Designing a minibinder against an archaeal alpha-ribazole-phosphate phosphatase

The binder covers a mostly helical surface of archaeal alpha-ribazole-phosphate phosphatase, where nonpolar side chains lie among acids and lysines. It is a 91-residue minibinder that meets this surface with its second, third and fifth helices. All structures and effects here come from a prediction model, and real binding may differ.

Target sequence: MKLSDINSQDLKKDQPKELEGDIDHNIIEILEEEGITVDMLVDTALELYAPHPGLETREIAEERFRRELYIAISDANLCLLIYSGILLEREGEKGKLPNISRSSYEMDLTFIIADEVIGMSIAKYISGDKGIFEFVRFDKQKPGILSKLGPFMDDVIGGLIGGVSANMYTRGMAEAAENERKPKKNLNNSGAIAG

Starting binder: SEIDFDQVYSDLLDIAEDHKSPKLEKLVRVAKFFAGDSVRVAALLVYNALDDYKDNPDVAKVLKEILKFLIEEADDDELEDIKYMKEVFNN

Structure prediction before any mutation:
Amino acid sequence: MKLSDINSQDLKKDQPKELEGDIDHNIIEILEEEGITVDMLVDTALELYAPHPGLETREIAEERFRRELYIAISDANLCLLIYSGILLEREGEKGKLPNISRSSYEMDLTFIIADEVIGMSIAKYISGDKGIFEFVRFDKQKPGILSKLGPFMDDVIGGLIGGVSANMYTRGMAEAAENERKPKKNLNNSGAIAG
Amino acid sequence: SEIDFDQVYSDLLDIAEDHKSPKLEKLVRVAKFFAGDSVRVAALLVYNALDDYKDNPDVAKVLKEILKFLIEEADDDELEDIKYMKEVFNN
């Protein structure tokens, strides 16, 4: 199954209607041009997965993370924030960042905070303060591809998977609480509905 | 009753400088840019630093004092977010 088809069909907001699902400049395809697939996003995010009510297994968490990811990237504004980091990274690789030398880009990431601003903004845009909390956790551990990315992409991807992970936990726990209130009998006959 | 957020950020930057932690320095500077007077963001910075400096008694004492003040001033929604934060940093 193509990820772009899922993206175009499953995720809608109060935005202009999606055309025939053929977007010439799709964020999934752009990330793939940067060497980043959806599977890599999922695998990186789930390295820090922690079991919670509603997310008791990695398989359940993976399914929910994918769903929340596609919901998030259906928002064109988020895609533009991601793309801004992609463009900055490309220009950094060419030595064309304003007021930053190539060697400073390549060697000393610590005085540049614009990348963290972008990453934190992405996480907050997706899921508010809980997204920021996850972003900081990913930024500290740098699991999976995060340890291999340049300074802008590392923060952009950390912000994306952080924001999405927060929604995964929030929605998973909310659904677990809702399911516990339902009288779905799961093999306890002690009350004997004669059934 | 009143949190001096400038002092909180200054204390965190002092810790970052004293322990040569450019990562903490960047995080504090970014949070100061975004948050200003945010109990949530200040608590996040403290938990992040505690994860690294828990075994340094002098640093841990400062961080725990800051966290105590933040929790005392937090409203119910902020406390819920701080609780979430504690869970994710402990895992």
């Amino acid at each position: 199954m193509k990820l772009s088809d899922i993206n175009s069909q499953d995720l809608k907001k109060d935005q202009p209607k999606e055309l025939e699902g053929d977007i010439d400049h799709n964020i999934i395809e752009i990330l793939e041009e940067e060497g980043i697939t959806v599977d890599m996003l999922v695998d990186t995010a789930l390295e820090l997965y922690a079991p919670h009510p509603g997310l008791e297994t990695r398989e359940i968490a993976e399914e929910r993370f994918r769903r929340e990811l596609y919901i998030a990237i259906s928002d064109a504004n988020l895609c533009l924030l991601i793309y801004s980091g992609i463009l900055l990274e490309r220009e950094g690789e060419k030595g064309k960042l304003p007021n930053i030398s190539r060697s400073s880009y390549e060697m000393d990431l610590t005085f540049i905070i614009a990348d963290e601003v972008i990453g934190m903004s992405i996480a907050k845009y997706i899921s508010g303060d809980k997204g920021i909390f996850e972003f900081v956790r990913f930024d500290k551990q740098k699991p999976g591809i995060l340890s291999k990315l340049g300074p802008f992409m590392d923060d952009v991807i950390g912000g994306l998977i952080g924001g999405v992970s927060a929604n995964m936990y929030t929605r998973g726990m909310a659904e677990a609480a809702e399911n516990e209130r339902k009288p779905k009998k799961n093999l306890n006959n002690s009350g004997a509905i004669a059934g | 009753s009143e949190i001096d957020f400038d002092q909180v950020y200054s204390d965190l930057l002092d810790i970052a400088e004293d322990h040569k932690s450019p990562k903490l320095e960047k995080l504090v500077r970014v949070a100061k840019f975004f948050a200003g007077d945010s109990v949530r963001v200040a608590a996040l910075l403290v938990y992040n630093a505690l994860d690294d400096y828990k075994d340094n008694p002098d640093v841990a004492k400062v961080l725990k004092e800051i966290l105590k003040f933040l929790i005392e001033e937090a409203d119910d929604d902020e406390l819920e977010d701080i609780k979430y934060m504690k869970e994710v940093f402990n895992n």

At the start, the binder's helix 2 lies along target I113, E116, V117 and M120. Helix 3 crosses target I132, F133 and V136, with salt bridges to D129 and K140, and helix 5 also rests on target F133. Each round makes several swaps in the running best and is compared with it.

The first round makes F34L/R40S, and predicted affinity rises. On helix 2, leucine keeps the phenylalanine's packing against target V117 and M120, gives up S121, and adds a backbone hydrogen bond to target K124. On helix 3, serine still touches target D129 but loses the arginine's salt bridge. Smaller side chains may let the helices settle more comfortably, though neither swap can be credited alone. Both are carried forward.

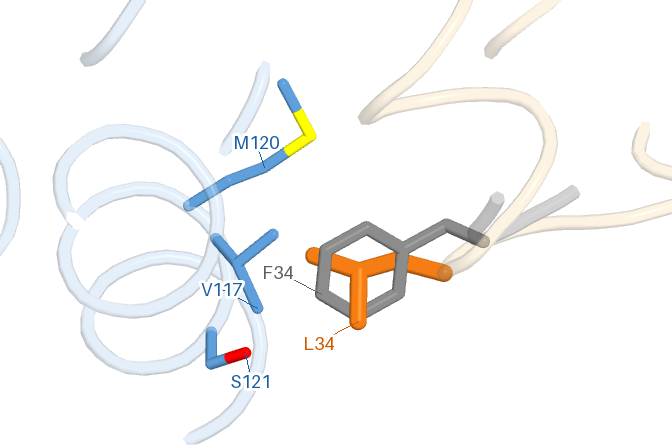
F34L beside target V117, M120 and S121, with the old side chain gray, the new one orange and target residues blue. These views use one predicted model apiece and draw its polar contacts as dashes; a bond that most other predictions lack is treated as absent in the text.

With P22Q/D52Q/D81A, predicted binding is weaker. Q22 hydrogen-bonds to target T110, where proline had packed. However, Q52 loses the salt bridge to target K140, and A81 loses the one to target K130 while still touching F133. Leaving these lysines with fewer acidic partners is a plausible cost.

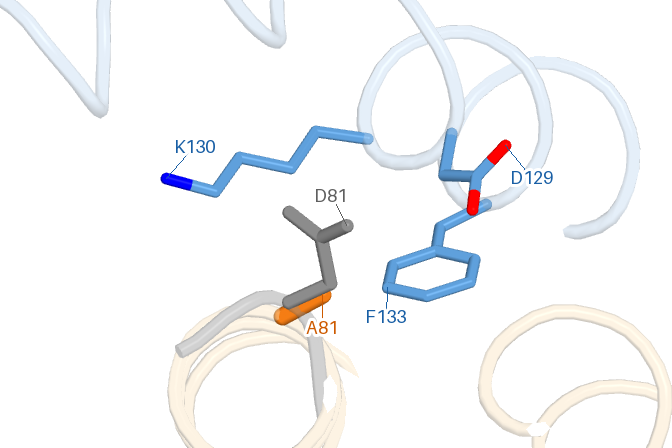
D81A with target D129, K130 and F133.

Next comes A31V/E80A, which is predicted to bind much more weakly. Binder A31 had sat against target M120, while E80 on helix 5 only grazed target K130. The variant has no reliable placement, so its contacts cannot be read. A branched valine may be too bulky where alanine fits.

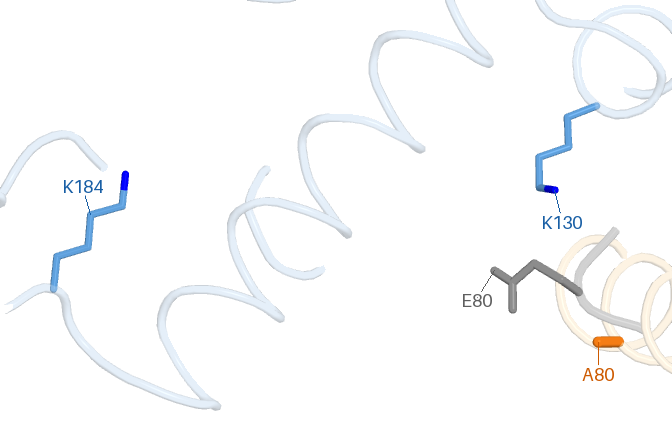
E80A with target K130 and K184.

Predicted affinity falls sharply with P22R/A31L/F89Y. The original residues touched target T110, M120 and R137, respectively, and the model cannot settle on a complex for their replacements. Position 31 has again been enlarged, which fits crowding at target M120, although the other swaps could contribute.

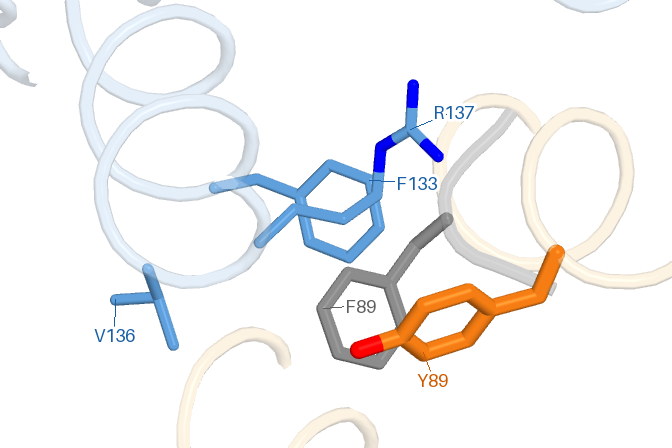
F89Y with target F133, V136 and R137.

The pair L34F/N91V is predicted to be harmful. The restored phenylalanine touches target M120, S121, K124 and I132, but loses the leucine's contact with V117 and the backbone hydrogen bond to K124. Binder S38 and V41 lose contacts with target D129, and the terminal V91 finds no steady partner. Together with the first round, this suggests that leucine suits position 34 better, even though the ring reaches farther.

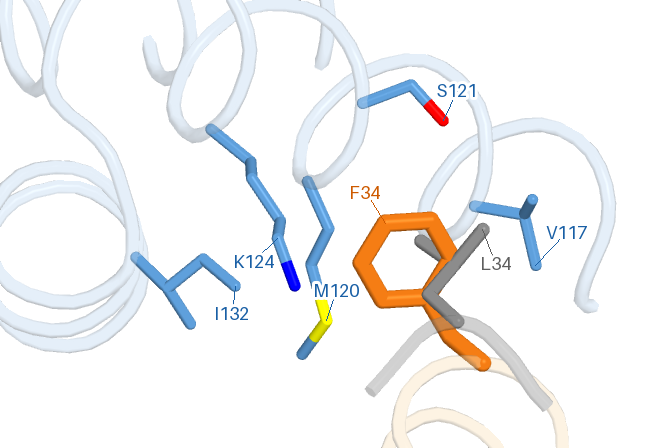
L34F among target V117, M120, S121, K124 and I132.

For A35D/S40H/M85V, predicted binding is much weaker. D35, in the loop after helix 2, gains a salt bridge to target K124 but brings negative charge close to target D129. H40 adds a hydrogen bond to that same aspartate, and V85 touches target F133 as methionine did. Repulsion or the shorter reach of valine may outweigh the new bonds, but the contacts do not clearly explain so large a drop.

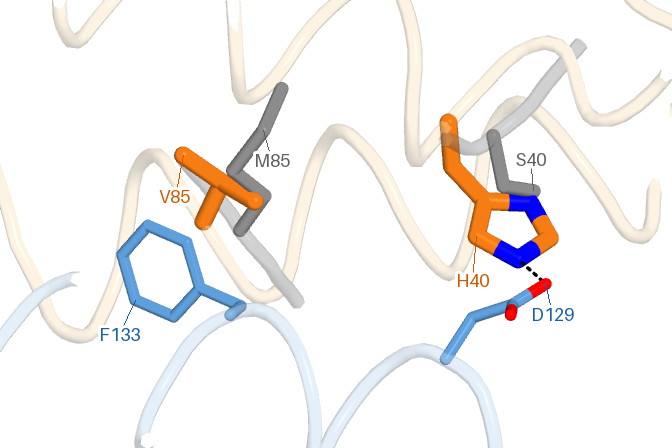
S40H and M85V with target D129 and F133.

The V30W/L44W/N91L variant is predicted to bind far more weakly. Binder V30 had nestled among target I113, E116, V117 and M120, and L44 against target I132, F133 and V136, while N91 was peripheral. No dependable complex emerges, probably because these central positions lack room for tryptophan.

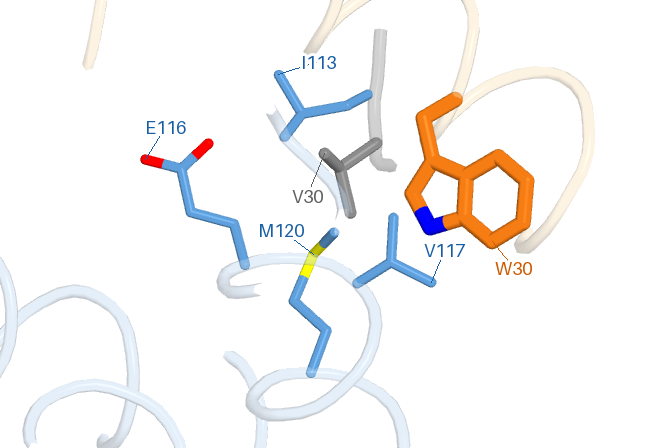
V30W with target I113, E116, V117 and M120.

Under F33L/L44V/D81G, predicted affinity falls. L33 only brushes target V117, on which the ring had rested. V44 keeps target F133 and V136 but no longer reaches I132. G81 loses both the salt bridge to target K130 and the packing on F133, and glycine also tends to destabilize helices. Any of these losses could matter.

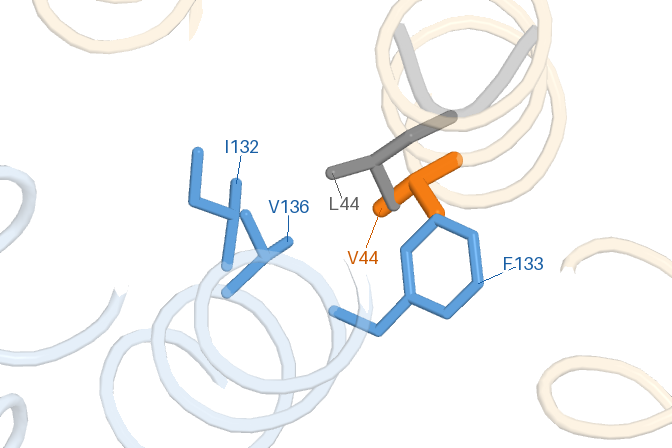
L44V with target I132, F133 and V136.

The following round, E80R/Y84I, is predicted to be harmful. Binder Y84 had spread across target K130, F133, E134, A166, Y169 and M173, hydrogen-bonding to E134. Isoleucine, shorter and lacking a hydroxyl, retains only F133. R80 makes no lasting contact, and puts a positive charge where glutamate had been near target K130. The lost tyrosine contacts are the most visible explanation.

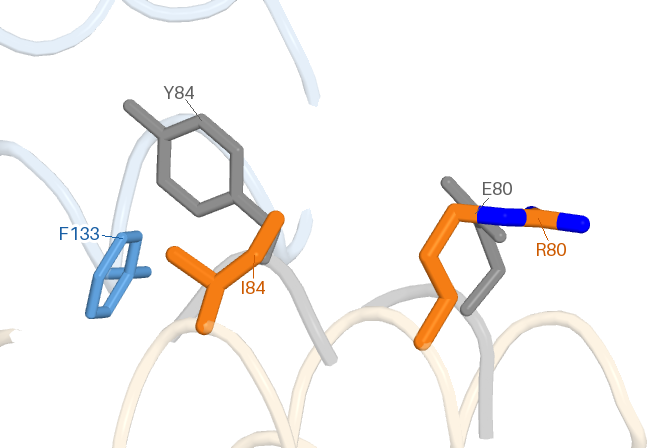
Y84I and E80R with target F133, the old binder laid onto the new pose.

S40N/D51E gives weaker predicted binding. N40 has less contact with target D129 than serine had, while the longer E51 keeps the salt bridge to target K140 and adds packing against it. Elsewhere, binder Y84 slips off target E134 and A166. These modest changes leave the cause uncertain.

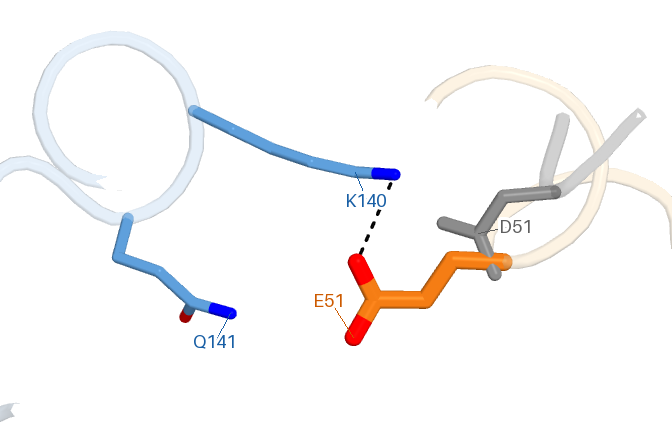
D51E with target K140 and Q141.

With V30T/F89M/N91D, the design is predicted to bind more tightly. Threonine is shaped much like valine, so T30 keeps the packing on target E116, V117 and M120, though not I113, and its hydroxyl hydrogen-bonds to E116. That chemistry seems suited to a spot where an acid borders nonpolar surface. Near the binder's end, M89 largely withdraws from target R137 and D91 settles against target A50. The credit is shared, and all three swaps join the running best.

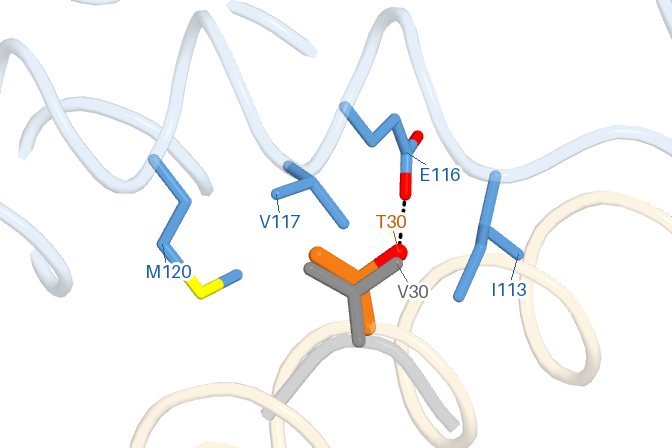
V30T with target I113, E116, V117 and M120.

Predicted affinity falls with L34P/N48S/E87A. P34 still touches target M120 and S121 and adds V117, but proline lacks an amide hydrogen and may distort helix 2. S48 preserves the asparagine's hydrogen bonds to target K140 while losing its packing on V136. Position 87 stays at the fringe, near target H52 and M173.

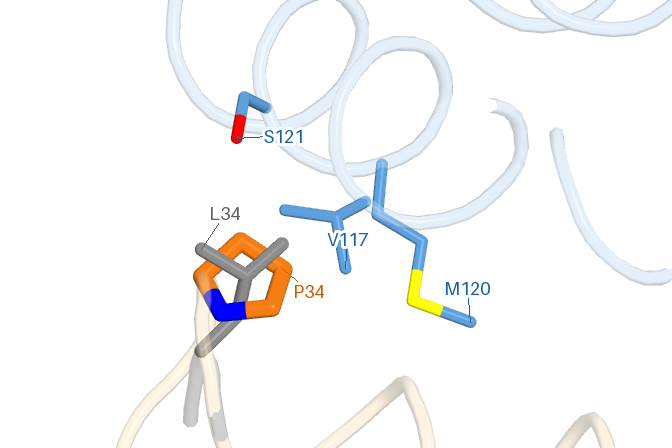
L34P with target V117, M120 and S121.

The combination T30F/V41K/D51N is predicted to be very harmful. F30 puts a ring where threonine fitted against target E116, V117 and M120. K41 replaces a compact valine beside target D129, and N51 removes a charge that paired with target K140. The model finds no trustworthy arrangement. As with tryptophan earlier, crowding at position 30 is a reasonable but unproven suspect.

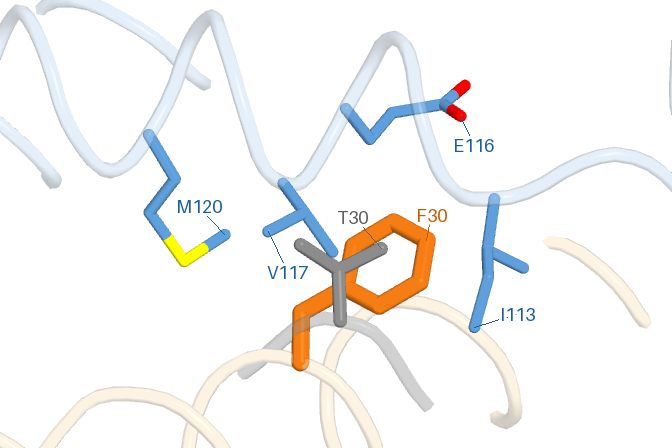
T30F with target I113, E116, V117 and M120.

For L27T/F33L/A60V, predicted binding is stronger. The binder shifts on the target, and T27 trades the leucine's packing on target V136 for a hydrogen bond to E116, while T30 loses its own. Binder K23 gains a salt bridge to target D139, despite nearing K142, and binder K26 gains one to target D108. L33 leaves target V117, and position 60 on helix 4 remains outside the interface. Since F33L also appeared in a variant with weaker predicted binding, T27 and the new seating are the likelier explanation, though nothing isolates them. All three swaps are kept.

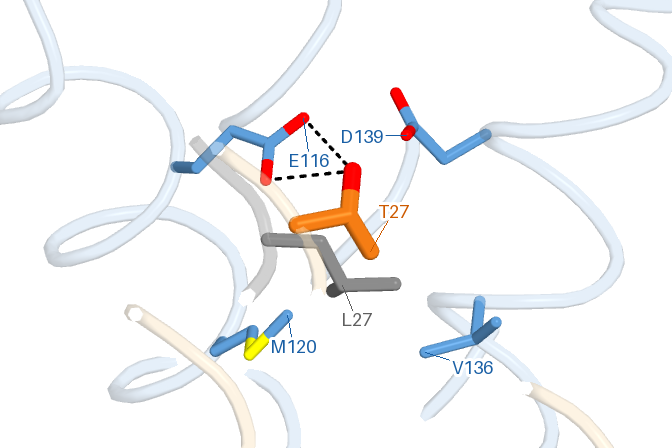
L27T with target E116, M120, V136 and D139.

With D18K/A31V/E80A, predicted affinity falls steeply, and the binder has no reliable position. D18 on helix 1 had no steady contact, whereas binder A31 lay against target M120 and E80 now rested on target M173. Every enlargement of A31 has accompanied a large predicted loss, although valine has never been separated from E80A.

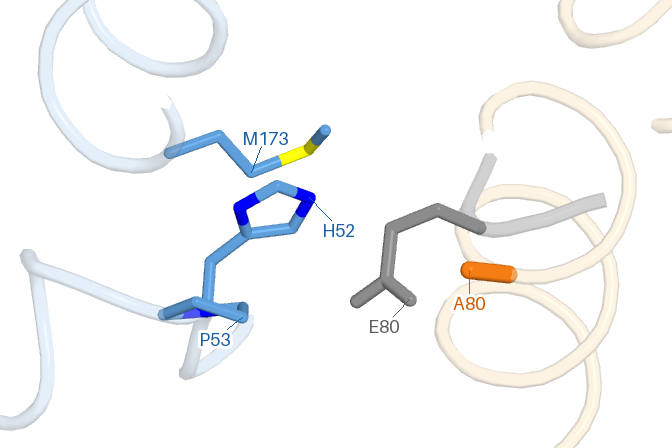
E80A with target H52, P53 and M173, the variant laid onto the earlier design's pose.

The best design overall carries L27T/V30T/F33L/F34L/R40S/A60V/F89M/N91D. It is predicted to bind much more tightly than the start, and its interface is modelled with confidence.

Final binder: SEIDFDQVYSDLLDIAEDHKSPKLEKTVRTAKLLAGDSVSVAALLVYNALDDYKDNPDVVKVLKEILKFLIEEADDDELEDIKYMKEVMND

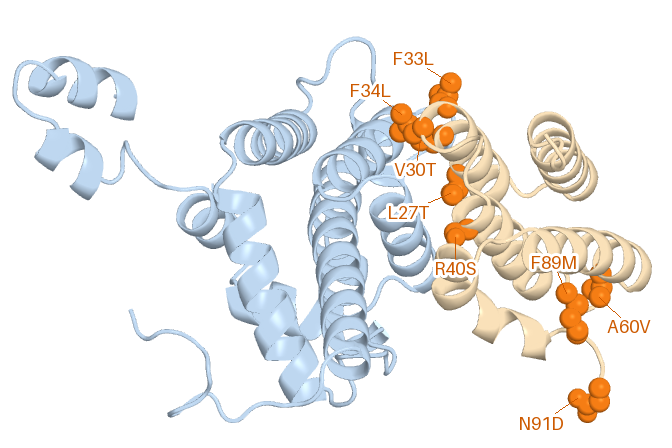
The final complex, with the target pale blue, the binder pale orange and side chains that differ from the start as orange spheres.

Against this target, the predictions favor modest side chains at the center of the interface and complementary charges around it, though each preference is inferred from grouped swaps. On helix 2, they favor threonine at 27 to hydrogen-bond with target E116, and threonine at 30, alanine at 31 and leucine at 34 around target M120. Binder K23 and K26 pair with the target's acidic D108, D115, E116 and D139.

Target F133 is the other center, covered by the binder's small S40 and nonpolar V41, L44, I82 and M85. Beside it, the predictions favor acids, with binder D51 and D52 facing target K140 and binder D77 and D81 facing target K130. Tyrosine at 84 fares better than isoleucine, although it is not among the final contacts. The changes to avoid, by these predictions, are aromatic rings at 30, anything larger than alanine at 31, phenylalanine or proline at 34, tryptophan or valine at 44, and removal of the acids that meet the target's lysines.